Reading the interface between a nanobody and ribosomal protein mS25

The target is small ribosomal subunit protein mS25 from the coral family Pocilloporidae, possibly just one domain of it: MNIHSGKIGRYAVQKTIEHLKRCNVVLDQNVKEMRINIPKPEPRGAERFFYENVPQLKFKNPHVEFSGSQNQSEQAELLIKFSDERQERILLAEKEPSQIMQEVVKNAAATSSSE

The starting binder is a 126-residue nanobody: QVQLVESGGGLVQAGGSLRLSCAASGLLFSINNMAWFRRAPGKEREFVAAIDWIGDGTYYADSVKGRFTISRDHAKNTVSLQMNSLRPEDTAVYYCAAGSASRLTPEALVSGYSYWGQGTRVTVSA

This is the structural model for those sequences.
């Protein structure tokens, strides 16, 4: 349920334990940090991904530090930093949450069997 | 870019109550633990209370336990501190802070906060 009084209020319910536990994405142990930038006006898919899926990733992957910003001088992006200083960048504009998650999996998921 | 804004400070007599509030952006609020710290005149900043990013875990300094209550409102992106049975030694500037630790260990309760408000002054007269 979304609360009409503001963007942030409408996504507060997405942090229920049931919702958080639905995520099957295990990030590689060498992932250190994920930083998401969503400048205004927020791309709809990026906004949804942030409020619905980033909490799931954080819940499932406590070894990873997550942070968010709305820096207008940077594009809508998810920056993934690895322990060996490697970085991967996922552009978020005009993508749906499922597309963003597929790119997260492609770039950062643990290489265990597909269970 | 990202801001924390405290409100609700003021002057109150000992034994009284105040409620502090801290407004945060949703990007900061949704994935971070929130805490209150305070700094009394001539002293270092000290931890007061914290609430984890999920909202289930709350933690208090011994000096305020039973008197202060931290809560968060996910719909309004605010964290609040209800302060009851106030004492003169509670006089301080109170700061809202946000930190990214995944768990609130004892160390994470007092360190690792990257975002800070400017503070709101609480004065408790005898």
């Amino acid at each position: 349920m979304n609360i009409h009084s503001g963007k942030i209020g409408r996504y507060a319910v997405q942090k229920t334990i049931e919702h958080l536990k639905r995520c099957n994405v295990v990030l590689d142990q060498n992932v250190k940090e994920m930083r998401i930038n969503i400048p205004k006006p927020e791309p709809r898919g990026a906004e949804r991904f942030f409020y619905e899926n980033v909490p799931q990733l954080k819940f499932k992957n406590p070894h990873v530090e997550f942070s968010g910003s709305q820096n207008q001088s940077e594009q809508a992006e998810l920056l993934i930093k690895f322990s060996d200083e490697r970085q991967e960048r996922i552009l978020l504009a005009e993508k749906e949450p499922s597309q963003i998650m597929q790119e997260v999996v492609k770039n950062a998921a643990a290489t265990s069997s597909s269970e | 870019q990202v801001q924390l804004v405290e409100s609700g400070g003021g002057l109150v007599q000992a034994g009284g109550s105040l409620r502090l509030s801290c407004a945060a952006s949703g990007l900061l609020f949704s994935i971070n633990n929130m805490a209150w710290f305070r700094r009394a005149p001539g002293k270092e900043r000290e931890f007061v209370a914290a609430i984890d990013w999920i909202g289930d875990g709350t933690y208090y300094a011994d000096s305020v336990k039973g008197r202060f209550t931290i809560s968060r409102d996910h719909a309004k992106n605010t964290v609040s501190l209800q302060m009851n049975s106030l004492r003169p030694e509670d006089t301080a500037v109170y700061y809202c802070a946000a930190g990214s630790a995944s768990r609130l260990t004892p160390e994470a309760l007092v360190s690792g906060y990257s975002y800070w408000g400017q503070g709101t002054r609480v004065t408790v007269s005898a």

The site combines a largely hydrophobic helical surface (target L20, F50, Y51, P55, K58 and F59) with P62 in a loop and a strand running from E65 to S69. The nanobody meets it with its binding loops, CDR1, CDR2 and CDR3. Numbering is sequential along each chain and follows no antibody scheme. All structures and binding changes here are computed predictions, not laboratory observations. Each mutant is built from the current lead, initially the starting design, and compared with it.

Q: Binder W53, in CDR2, rests against target P55, K58 and F59. Estimate whether W53I improves, impairs or maintains binding.

A: It likely impairs binding severely, and the mutant has no reliable pose. Isoleucine is hydrophobic too, but probably cannot cover the helix as tryptophan's broad ring does.

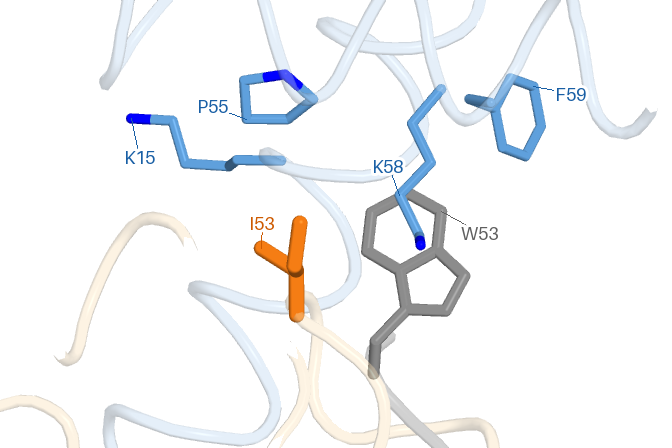
W53I beside target K15, P55, K58 and F59, with the old side chain gray, the new one orange and target residues blue. Dashes in these pictures mark polar contacts in a single prediction; the text follows the consensus of the predictions, so the two can differ.

Q: In CDR3, binder S100 hydrogen-bonds to target E65 and, through its backbone, to K58. S100Y would impair recognition of the target: true?

A: True, predicted recognition falls sharply. No dependable placement emerges, which suggests that tyrosine is too bulky to put its hydroxyl where serine's sits.

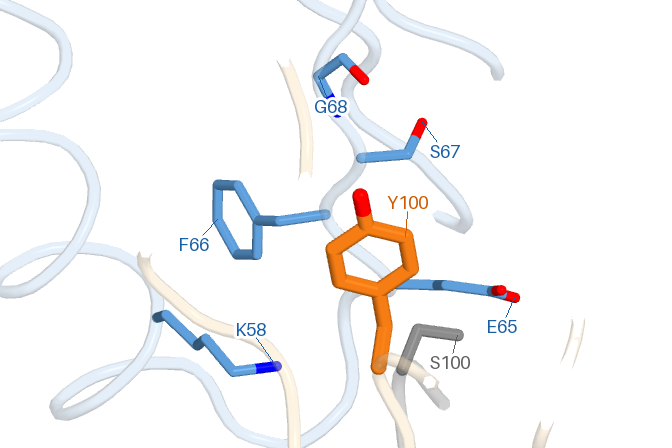
S100Y laid onto the earlier design's pose, near target K58 and E65 to G68.

Q: Binder F29, in CDR1, has no steady partner, while S100 bonds to target K58 and E65. What are F29L and S100I together likely to do to binding?

A: Likely diminish it greatly, and the bound arrangement becomes uncertain. Trading serine's hydroxyl for a branched hydrocarbon beside charged residues is a plausible cause, though F29L could also disturb its own loop.

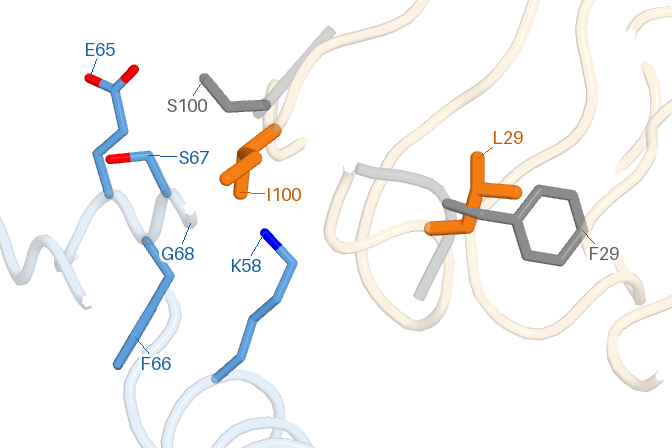
S100I and F29L laid onto the earlier design's pose, with target K58 and E65 to G68.

Q: Binder S102, in CDR3, touches target P62 and hydrogen-bonds to its backbone. Is the S102I mutant going to bind worse?

A: Yes, it is predicted to bind far worse, with no convincing pose. Isoleucine's side chain cannot hydrogen-bond and may crowd the target loop. The starting design remains the current lead.

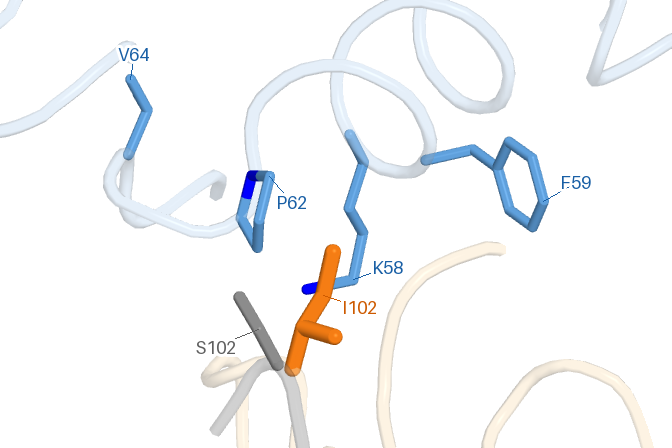
S102I laid onto the earlier design's pose, near target K58, F59, P62 and V64.

Q: Binder S30, in CDR1, lies against target F50 and Y51, while V110, in CDR3, makes no lasting contact. Evaluate S30I with V110T: better binder, worse binder or equivalent?

A: A better binder, by prediction, and both swaps enter the current lead. The pose shifts, and I30 reaches target P55 as well as F50 and Y51, while T110 has no steady partner. A hydrophobic side chain probably suits these rings better than serine does, although the paired swaps cannot be separated.

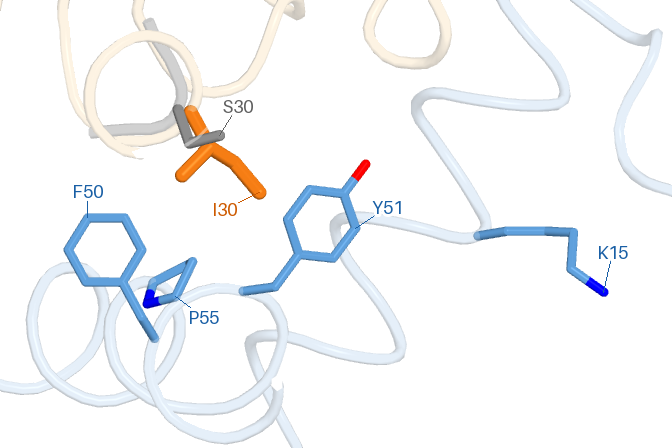
S30I with target K15, F50, Y51 and P55.

Q: Binder I30 now sits against target F50, Y51 and P55. Estimate whether I30L improves, impairs or maintains binding.

A: It likely maintains binding. Leucine keeps those partners, touches target K15 and bonds to it through the binder backbone, for no clear gain. The patch seems to accept either shape at this size, and the current lead keeps I30.

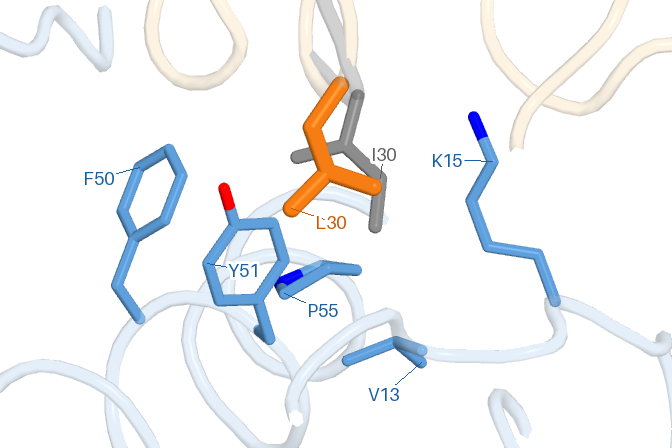
I30L with target V13, K15, F50, Y51 and P55.

Q: Binder N32, in CDR1, has no stable contact, and A101, in CDR3, only grazes target K58. N32Y with A101G would impair recognition: true?

A: Not true; recognition is expected to improve, and both swaps are carried forward. Y32 lies along target S67 and G68 and hydrogen-bonds to the G68 backbone, while the backbone of G101 bonds to target K58.

The pose shifts too. Binder G26 pairs backbones with target Q70, and binder L28 settles onto I38 and F50. Binder L27 leaves F50 and Q70, and S102 loses its bond to P62. Tyrosine may supply reach to the strand while glycine lets CDR3 approach the helix, but neither can be credited alone.

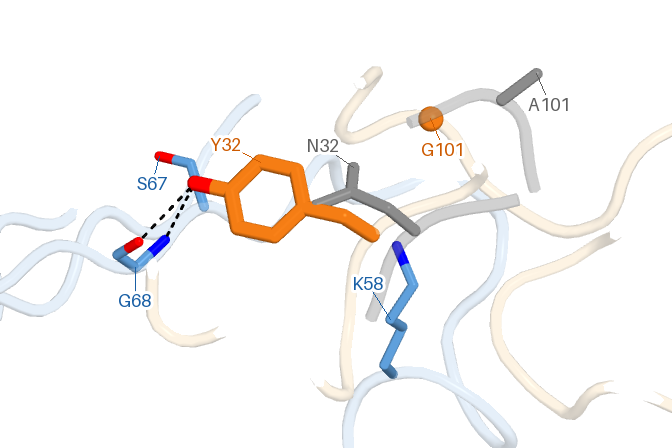
N32Y and A101G with target K58, S67 and G68.

Q: Binder Y32 covers target S67 and G68 and bonds to the G68 backbone. What's Y32Q likely to do to binding?

A: Likely diminish it greatly. Glutamine finds no steady partner, and the backbone bonds from binder G26 to target Q70 and from binder L28 to G68 disappear. L28 also leaves target I38, as binder L27 moves onto I38, F50 and Y51. The tyrosine apparently helps hold CDR1 along the strand in a way that a flexible polar side chain cannot.

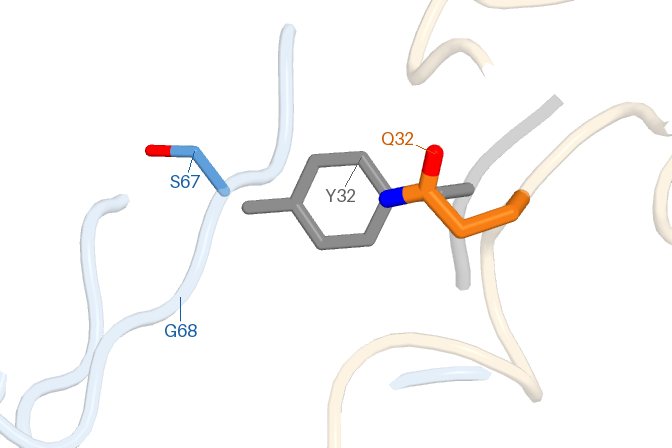
Y32Q with target S67 and G68.

Q: Binder G55, in CDR2, has no regular contact, and the G101 backbone bonds to target K58. Is the mutant with G55N and G101M going to bind worse?

A: Yes, modelled binding is far worse, and no trustworthy pose is found. Methionine may not fit so close to the helix, and losing either glycine could restrict a turn that its loop needs.

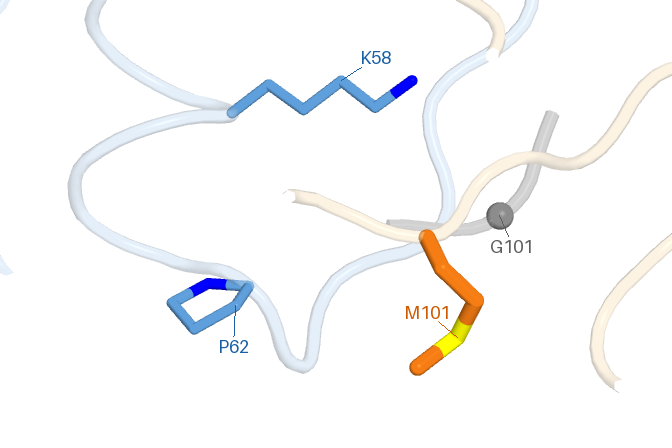
G101M with target K58 and P62.

Q: Binder S111, in CDR3, makes no steady contact with the target. Evaluate S111R: better binder, worse binder or equivalent?

A: A better binder, as computed, so R111 joins the current lead. Arginine has no steady partner either, and binder W53 loses a contact with target L20. The contacts do not explain this gain.

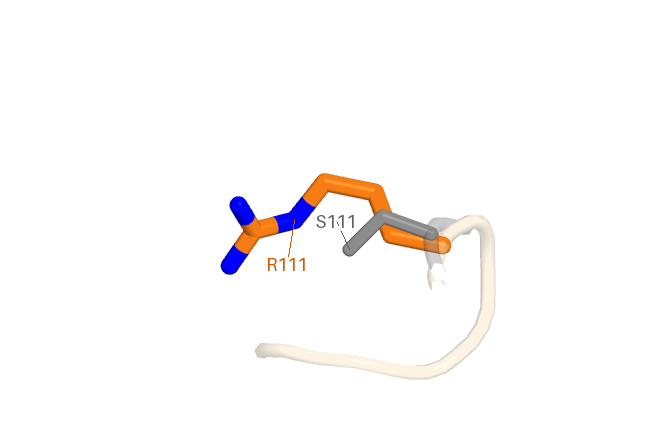
S111R, with no target residue near enough to be drawn.

Q: In the current lead, I30 touches target V13, F50 and Y51, and its backbone bonds to K15. Binder D52, in CDR2, has no lasting contact. Estimate whether I30G with D52E improves, impairs or maintains binding.

A: The pair likely impairs it. G30 gives up those contacts for a backbone bond with target Y11, and E52 finds no partner. Binder L28 and N77 also meet Y11, while W53 trades packing against target K15 and F59 for V13. Uncovering the aromatic patch probably costs more than these contacts return, though D52E may contribute.

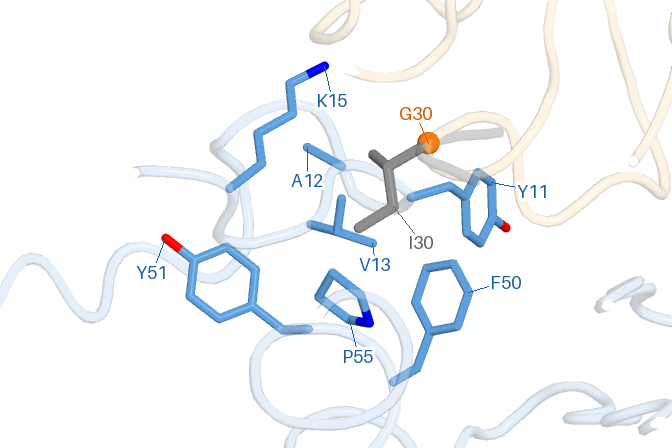
I30G with target Y11, V13, K15, F50, Y51 and P55.

Q: Binder S100 bonds to target K58 and E65 and fits against E65 and S67. S100T would impair recognition: true?

A: True, predicted recognition is impaired. Threonine keeps those interactions and even touches target F66, but binder I30 loses V13 and its bond to K15, and Y32 loses its packing against S67. The extra methyl group may nudge the nanobody enough to loosen CDR1.

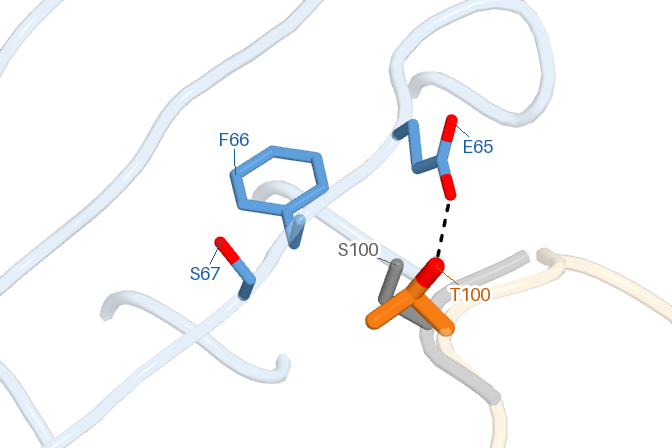
S100T with target E65, F66 and S67.

Q: The side chain of binder I30 spans target V13, F50 and Y51. What's I30V likely to do to binding?

A: Likely diminish it. Valine retains F50 and the backbone bond to target K15 but misses V13 and Y51. Since leucine is tolerated, reach seems to matter more here than the position of the branch.

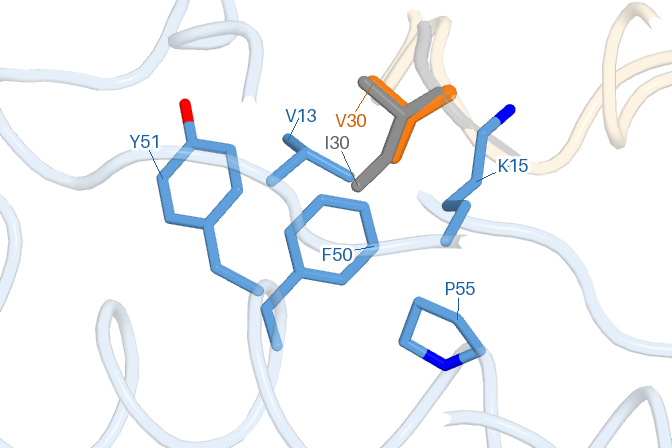
I30V with target V13, K15, F50, Y51 and P55.

Q: Binder G26, in CDR1, pairs backbones with target Q70, and R103, in CDR3, just brushes target I17 and F59. Is the mutant with G26E and R103S going to bind worse?

A: Yes, far worse in the prediction. E26 touches and hydrogen-bonds to target Y51 instead, and S103 has no steady contact. Binder L28 loses I38, F50 and its backbone bond with G68, although L27 picks up F50 and Q70 and the I31 backbone bonds to K58. Pulling CDR1 out of its alignment with the strand is a plausible cause, but R103S may share the blame.

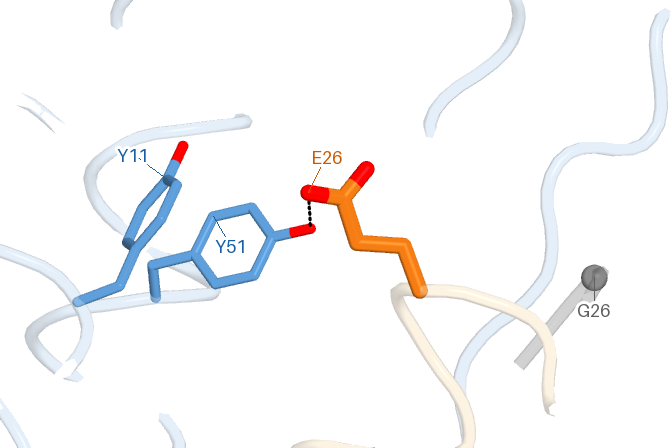
G26E with target Y11 and Y51, the old binder laid onto the new pose.

Q: Binder I54, in CDR2, nestles against target I17, L20 and F59, while S100 bonds to K58 and E65. Evaluate I54L with S100I: better binder, worse binder or equivalent?

A: A much worse binder is predicted, with no reliable placement. S100I is the likelier culprit, since even threonine is unfavorable there. The effect of I54L alone is unknown.

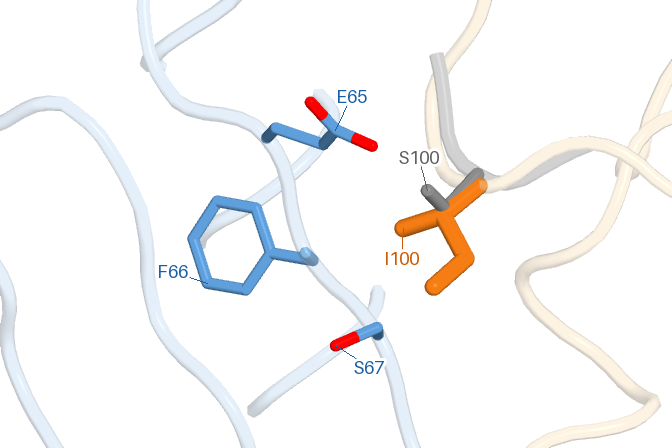
S100I laid onto the earlier design's pose, near target E65, F66 and S67.

The best design overall carries S30I, N32Y, A101G, V110T and S111R, and is predicted to bind far better than the start, with a confidently modelled interface: QVQLVESGGGLVQAGGSLRLSCAASGLLFIIYNMAWFRRAPGKEREFVAAIDWIGDGTYYADSVKGRFTISRDHAKNTVSLQMNSLRPEDTAVYYCAAGSGSRLTPEALTRGYSYWGQGTRVTVSA

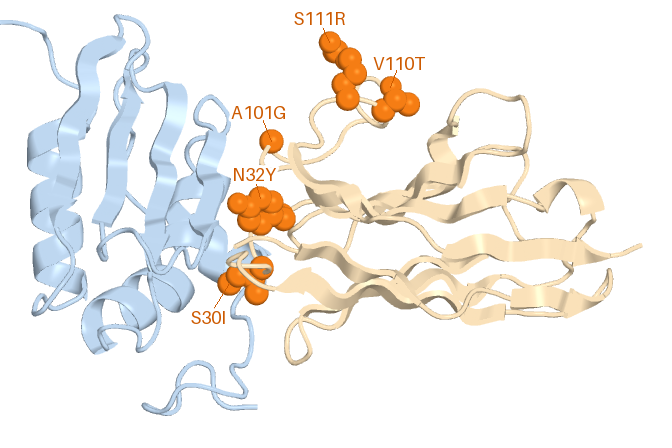
The final complex, with the target pale blue, the binder pale orange and the side chains that differ from the start as orange spheres.

The predictions favor a binder that covers the target's helical surface with hydrophobic side chains and follows its strand with hydrogen bonds. In CDR1, that means isoleucine or leucine at position 30 against target F50 and Y51, with I31 alongside on F50 and F66. It also means tyrosine at 32 reaching target G68, while the backbones of binder L28 and G26 pair with G68 and Q70. In CDR2, the broad ring of W53 is preferred over target P55, K58 and F59, with I54 next to it on I17 and L20.

In CDR3, the predictions favor small residues: serine at 100 by target E65, glycine at 101 by K58 and serine at 102 by P62. Arginine at 111 is favored too, for no evident structural reason. They argue against adding bulk at 100 to 102, shortening the side chain at 30, giving up the rings at 32 or 53, and any swap that draws CDR1 away from the strand.